The target is a DUF6894 domain-containing protein from Mesorhizobium, possibly a single domain of the full protein, and the binder is a nanobody of 113 residues.

Target sequence: MHRYFFDVYNTESQVLDDDGQLLESRERARQEALRILHDVAYEEMPDRELVKLTVKVRGETGAQMFEASLILTSGWSA

Starting nanobody: QVQLQESGGGLVQPGGSLRLSCAASGTSTFTAKMGWYRQAPGKERELVASISFFGRTKYAESVEGRFTISRDNVKNTLYLQMNSLKPEDTAMYYCRDFRSDSWGQGTQVTVSS

The predicted pose of the binder on its target:
């Protein structure tokens, strides 16, 4: 079990994870990061034409070990 | 599973203030959009305020300028500060976790002289 921290960014804001989660492995941390990215994107998508979200995973030392981003653009055709 | 527990309701005179709290517990609650709803007797439950993961808030017109929603992700607690209370604010107030579609049991707010 290791503690992993999941920081979430959009273009305007960030939410830093001060608590972290105890997870069995780096693979579990990767899966959790993607789940977080999906959940946050779901809430953001209905309100915006441009969505860029990034989840960064930090270990106990503060070093970043994983990053995933989701980018959506949309617009009415001319 | 997310479990929600509201508190802070009570009886207050018109013009008074109350602060509602909603304690959230569960495996992963810090990423959810959260909100407060209310239901007066004989009426449908209505959204009062919501707050997104990044802190973007929305309010019903009837409460804008008087109520403030906030959250503390470290404590997993959602708040509703209610100022300038009116008799029409009398209702059972519920918190909601939009991701799990979970609700609390509610806390009664009664505004009466």
């Amino acid at each position: 079990m290791h503690r992993y921290f999941f920081d979430v960014y959009n273009t305007e804001s960030q939410v830093l994870d001060d608590d972290g989660q105890l997870l069995e492995s780096r693979e579990r941390a990767r899966q959790e990061a993607l789940r977080i990215l999906h959940d946050v994107a779901y809430e953001e998508m209905p309100d915006r034409e441009l969505v860029k979200l990034t989840v960064k995973v930090r270990g106990e030392t503060g070093a970043q070990m994983f990053e995933a981003s989701l980018i959506l653009t949309s617009g009415w055709s001319a | 599973q997310v479990q929600l527990q509201e508190s802070g309701g009570g009886l207050v005179q018109p013009g008074g203030s109350l602060r509602l709290s909603c304690a959230a517990s569960g495996t992963s609650t810090f990423t959810a959009k959260m909100g407060w709803y209310r239901q007066a007797p004989g009426k449908e439950r209505e959204l009062v305020a919501s707050i997104s993961f990044f802190g973007r808030t929305k309010y019903a017109e009837s409460v804008e300028g008087r109520f403030t929603i906030s959250r503390d992700n470290v404590k997993n607690t959602l708040y509703l500060q209610m100022n300038s209370l009116k008799p029409e604010d009398t209702a059972m107030y519920y918190c909601r976790d939009f991701r799990s579609d979970s609700w609390g049991q509610g806390t009664q707010v009664t505004v009466s002289s």

The site spans a helix and neighboring strands. The target's helix carries the charged E32, R35, D39, E43 and E44 alongside the hydrophobic I36 and V40. Its strands contribute F6, V8 and V15 among polar residues such as N10 and S13, and a loop adds D17, D18 and D19. Numbering runs sequentially along each chain and follows no antibody scheme.

All structures and effects on binding here are a model's predictions, plausible guesses that have not been measured. Each variant is made from the best design so far, the incumbent, and compared with it.

We begin with K33R/F54L, whose predicted effect is negative. In the starting binder, K33 of CDR1 lies against the target's E43 and forms a backbone hydrogen bond with it, while F54 of CDR2 spreads across the target's V8, N10, V15, V40, E44 and their neighbors. The variant has no reliable placement on the target. Leucine may cover this broad patch less well than a flat ring, but either mutation could be responsible.

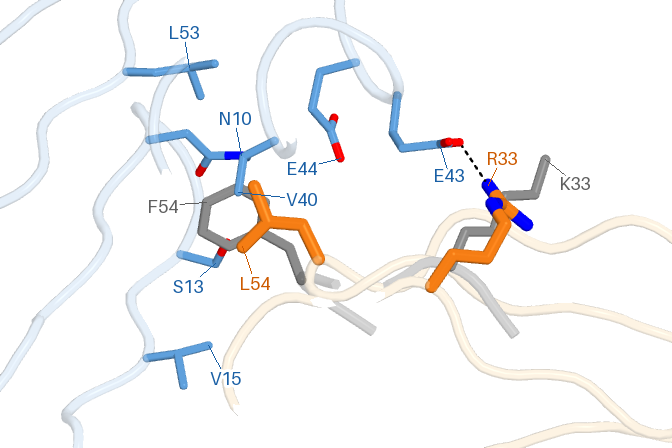
K33R/F54L near the target's N10, V15, V40, E43 and E44, with old side chains in gray, new ones in orange and target residues in blue. Each close-up shows one of several predicted models, with close polar atoms joined by dashes; the text follows the consensus of the predictions, so the two can differ.

For F54L/R56E, the predicted effect is strongly negative. Besides losing the ring, the binder gives up the salt bridge from R56, in CDR2, to the target's E44. No dependable complex emerges, though repulsion between the new glutamate and that acid is a reasonable suspicion.

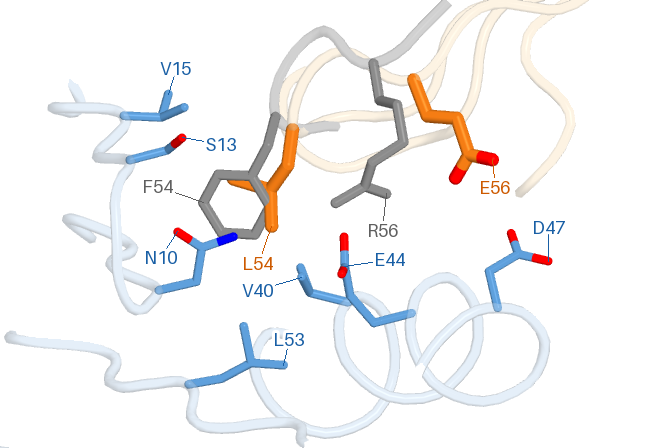
F54L/R56E with the target's V15, V40, E44 and D47.

K33N/R56N has a negative predicted effect. Short, neutral amides replace the binder's positive side chains facing the target's E43 and E44. The model cannot settle on a binding mode, so we can only infer that this acidic stretch prefers longer, basic partners.

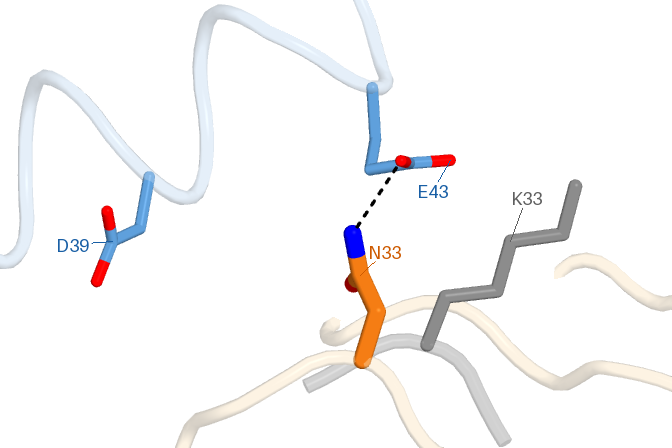
K33N beside the target's D39 and E43.

Next comes F30H/F53A, and the predicted effect is negative. The binder's F30, in CDR1, only grazes the target's Q21 and I36, whereas histidine hydrogen-bonds to the backbone of the target's L16. In CDR2, F53 covers the target's V8, V15 and V40, but alanine scarcely reaches V15. The binder shifts and picks up other contacts, which presumably do not repay the lost hydrophobic coverage.

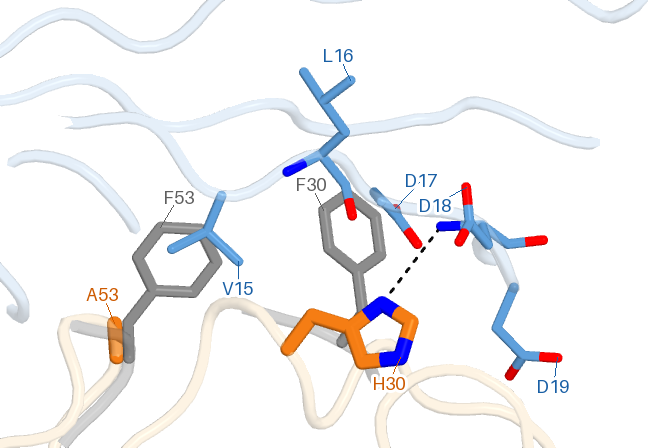
F30H/F53A near the target's V15, L16 and D17, with the old binder laid onto the new pose.

With F54Y/R56F, the effect on predicted binding is negative. The binder's ring at 54 gains a hydroxyl, and the arginine that pairs with the target's E44 becomes an uncharged aromatic. The resulting placement is too uncertain to tell which matters more.

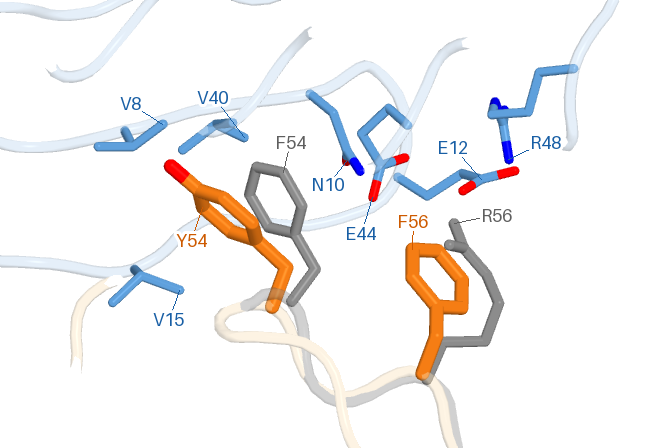
F54Y/R56F laid onto the earlier design's pose, near the target's V8, N10, E44 and R48.

F30D/T31S is predicted to be roughly neutral. The binder's D30 finds no lasting partner, and S31 brushes the target's V15 where threonine rested against I36. As the binder shifts, R99 in CDR3 moves its salt bridge from the target's D39 to E43. These CDR1 side chains seem to contribute little at this stage, and the starting design remains the incumbent.

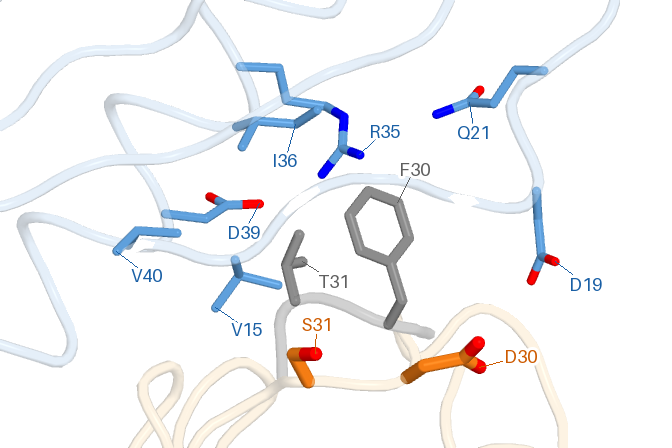
F30D/T31S with the target's V15, Q21, R35 and I36.

The predicted effect of T29P/A32V is positive. The binder's A32 hardly reaches the target's E43, but valine fits against D39, V40 and E43, plausibly filling spare room along the helix. P29 makes light contact with the target's Q21, where threonine had no steady partner, and may also stiffen CDR1. We cannot divide the credit, and both mutations pass into the new incumbent.

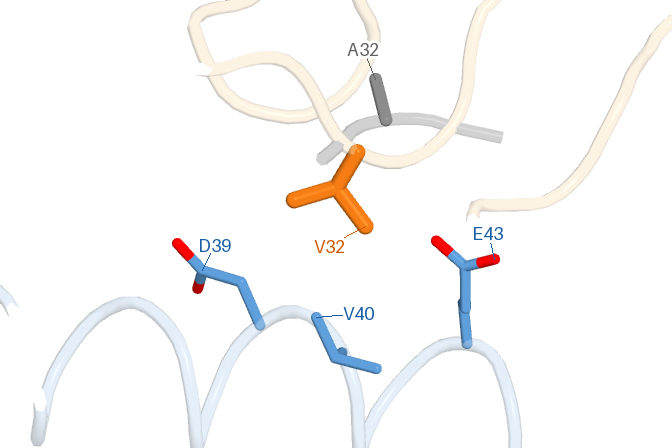
A32V against the target's D39, V40 and E43.

F30R/F53W gives a negative predicted effect. The binder's F30, which now rests on the target's I36, becomes an arginine that forms a salt bridge with D17 and hydrogen bonds involving G20 and R35. W53 covers the same target valines as phenylalanine but lacks its backbone hydrogen bond to E43. The binder's S28 and R99 also lose their links to the target's Q21 and E32, respectively. New polar contacts need not add up to a better interface.

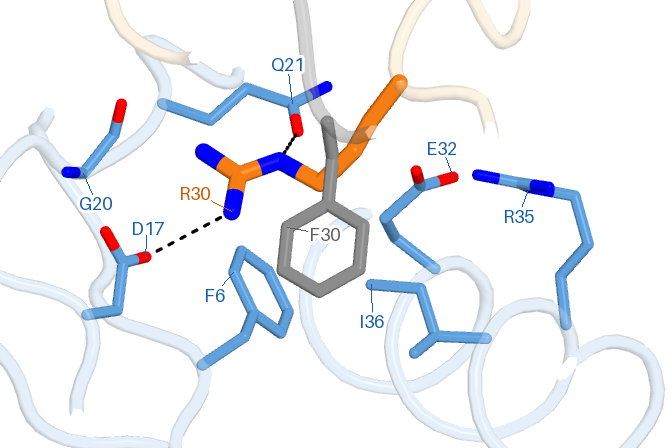
F30R with the target's D17, G20, R35 and I36.

For S52D/R99H, the prediction is a large negative effect. The binder's S52, in CDR2, sits at the edge of the target's E43 and E44, so aspartate brings a like charge close to E44, probably at a cost. Meanwhile R99 bridges the target's E32 and D39, although it lies near the positive R35. Histidine leans on R35 and hydrogen-bonds to D39, without either salt bridge.

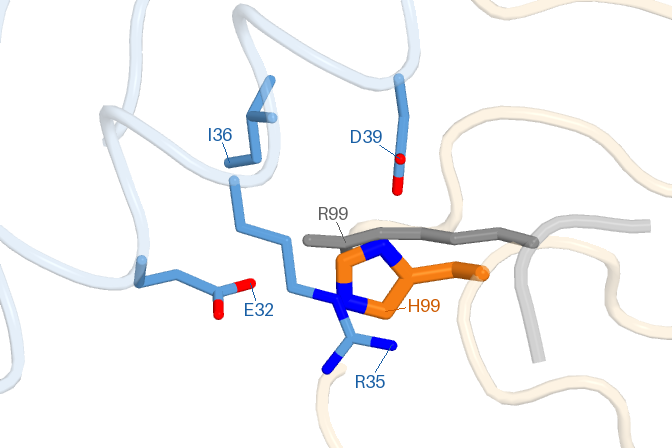
R99H with the target's E32, R35 and D39.

F53S/R99A has a strongly negative predicted effect. Both binder side chains shrink, withdrawing a hydrophobic ring from the target's V8, V15 and V40 and a positive charge from E32 and D39. The variant cannot be placed with any assurance, so the two losses cannot be weighed separately.

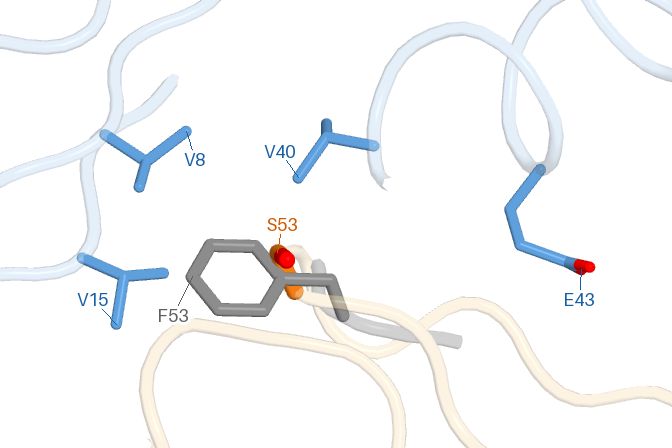
F53S near the target's V8, V15, V40 and E43.

Now take V32I/F53S, for which the predicted effect is strongly negative. The binder's I32 meets the target's D39, V40 and E43 just as valine does. S53, however, retains only a glancing contact with the target's V15. The contacts point toward the serine, which is probably too small and polar to cover the valine patch.

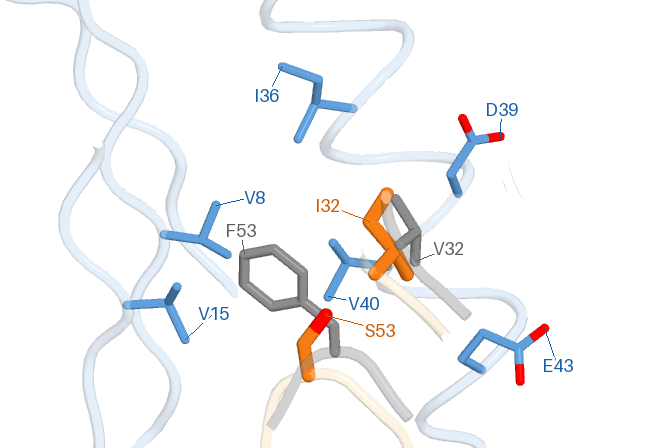
V32I/F53S with the target's V8, V15, D39, V40 and E43.

A large negative effect is predicted for F53H/R99W. Histidine keeps a ring at binder position 53 but offers polar nitrogens to the target's valines, while tryptophan puts uncharged bulk where arginine paired with the target's E32 and D39. Either could be unwelcome, and there is no trustworthy structure to decide between them.

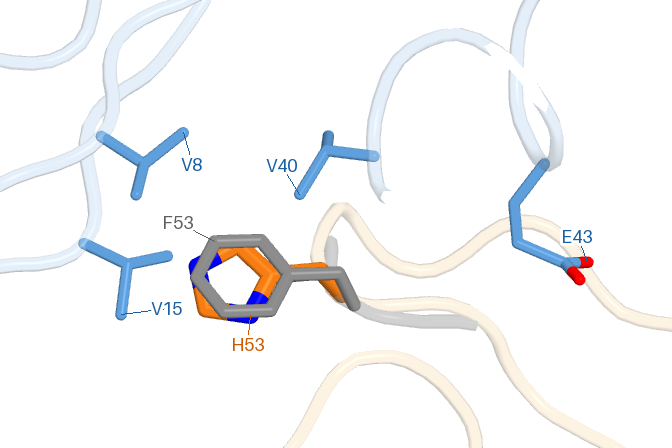
F53H beside the target's V8, V15 and V40.

S52A/F54W yields a negative predicted effect. The binder's A52 loses serine's light contact with the target's E43 and E44. W54 occupies much the same patch as phenylalanine, adding the target's Y9 and V40 while leaving its L53. However, the binder loses both the F53 backbone hydrogen bond to E43 and the R56 salt bridge to E44, so the larger ring may be unsettling CDR2.

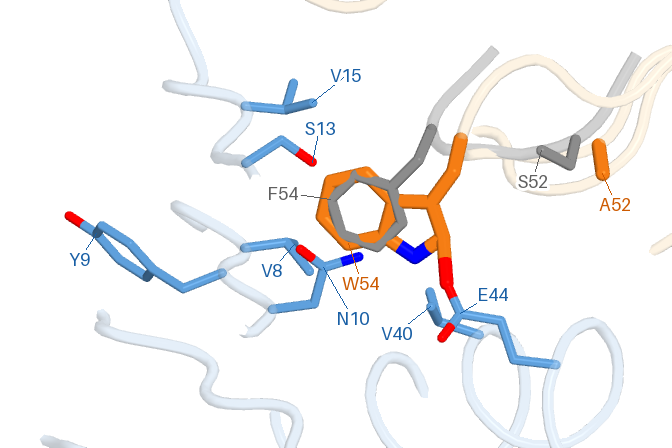
S52A/F54W with the target's V8, Y9, N10, V40 and E44.

With F54Y/R99K, the predicted effect is strongly negative. The binder's Y54 gains contact with the target's V40 and a backbone hydrogen bond to E44, but leaves the strand residues V8, S13, Q14 and V15. K99 still lies against the target's D39, yet reproduces neither of arginine's salt bridges. Substitutions that look conservative can rearrange an interface considerably.

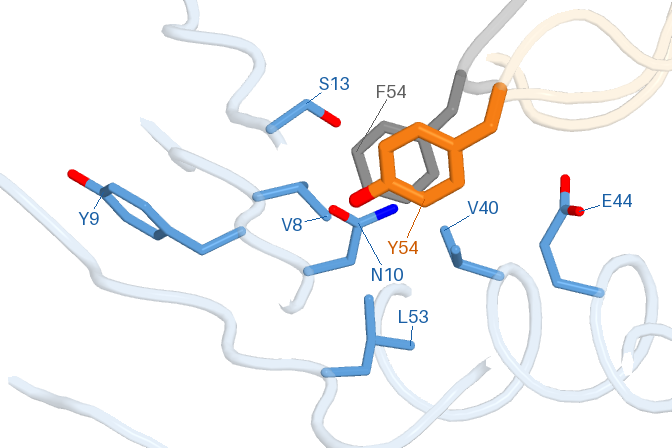
F54Y with the target's V8, N10, S13, V40 and E44.

The effect predicted for F53W/R56F is large and negative. The binder's W53 again reaches the target's V8, V15 and V40, gaining no partner for its extra bulk and dropping the backbone hydrogen bond to E43. F56 lies against the target's R48, replacing salt bridges to E44 and D47. A greasy ring appears to be a poor match for this charged edge.

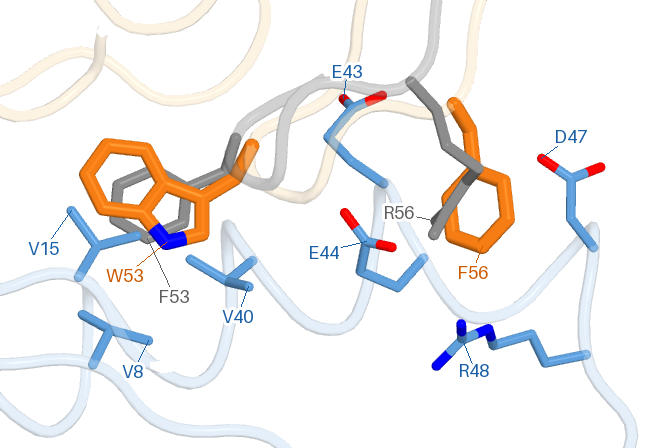
F53W/R56F with the target's V8, V15, V40, E44, D47 and R48.

F54R/R99D carries a strongly negative predicted effect. The binder now presents a long, charged chain to a patch that includes the target's V8 and V15, and an acid to the target's E32 and D39. Both look like chemical mismatches, though the model offers no credible pose in which to check.

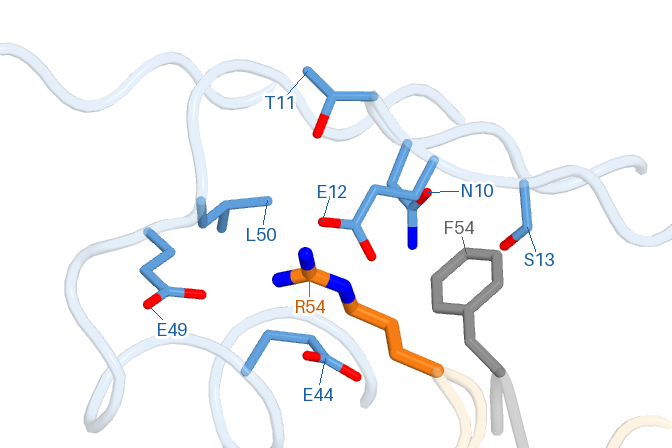
F54R near the target's N10, E12, S13 and E44.

For S28G/F53L, the predicted effect is positive. The binder's G28 gives up serine's hydrogen bond to the target's Q21, and L53 keeps contact with V8 and V15 while releasing V40 and the backbone bond to E43. Elsewhere, the binder's F30 settles against the target's V8 and D17, and K33 forms a salt bridge with E43, although R56 loses its bridge to E44. A flexible glycine and a more compact hydrophobe may let the loops seat better together. This variant becomes the incumbent.

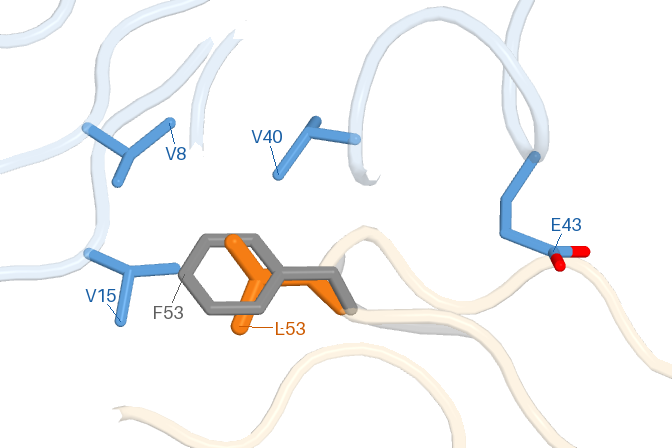
F53L with the target's V8, V15, V40 and E43.

F54H/R99T has a positive predicted effect. The binder's H54 preserves much of phenylalanine's footprint, including the target's V8, N10, Q14, V15 and E44, and adds hydrogen bonds to E44 and to the backbone of V8. A small polar ring seems to suit this mixed surface. T99 abandons the salt bridges to the target's E32 and D39 and only skims R35, ending the closeness of like charges. The binder's F30 gains backbone hydrogen bonds to E32 and R35, while R56 loses its hold on the target's D47. Both mutations are kept, though their separate contributions are unknown.

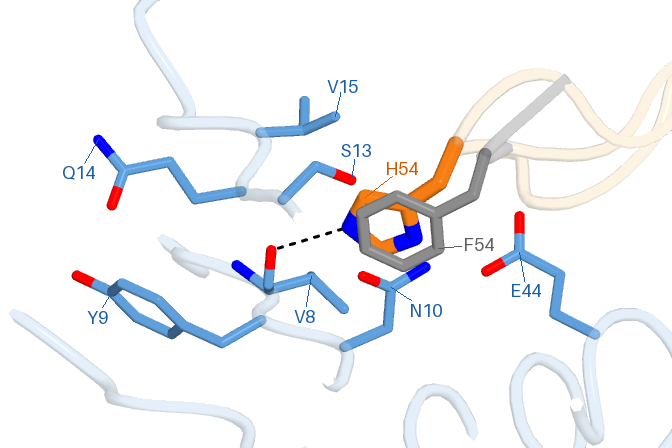
F54H with the target's V8, N10, S13, Q14, V15 and E44.

This incumbent is the best design overall, carrying S28G/T29P/A32V/F53L/F54H/R99T. Its predicted binding is far better than that of the starting design, and its interface is modelled with confidence.

Final nanobody: QVQLQESGGGLVQPGGSLRLSCAASGTGPFTVKMGWYRQAPGKERELVASISLHGRTKYAESVEGRFTISRDNVKNTLYLQMNSLKPEDTAMYYCRDFTSDSWGQGTQVTVSS

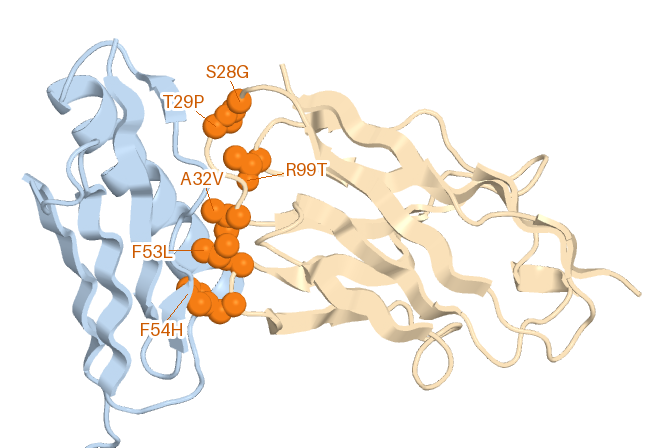
The final complex, with the target in pale blue, the binder in pale orange and the side chains that differ from the start as orange spheres.

What does this target want? The predictions favor an interface carried by CDR1 and CDR2, with hydrophobic side chains of moderate size over its nonpolar center. The binder's F30 ends up against the target's F6, V8 and I36, V32 against D39 and V40, and L53 against V8 and V15. Variants with alanine, serine, histidine or tryptophan at binder position 53 all fall behind. At 54, the predictions favor a compact ring, ideally histidine, that can lie on the target's strands and hydrogen-bond to E44. Variants with leucine, tyrosine, tryptophan or arginine there do worse.

Around the target's E43 and E44, the predictions favor basic or hydrogen-bonding partners, namely the binder's K33, S52 and R56, and argue against acids at 52 or 56. The salt bridges from binder position 99 are dispensable in the company of H54, although every replacement there other than threonine belongs to a much poorer variant. Because the mutations come in pairs, these preferences are inferences, best supported in the combinations in which they appear.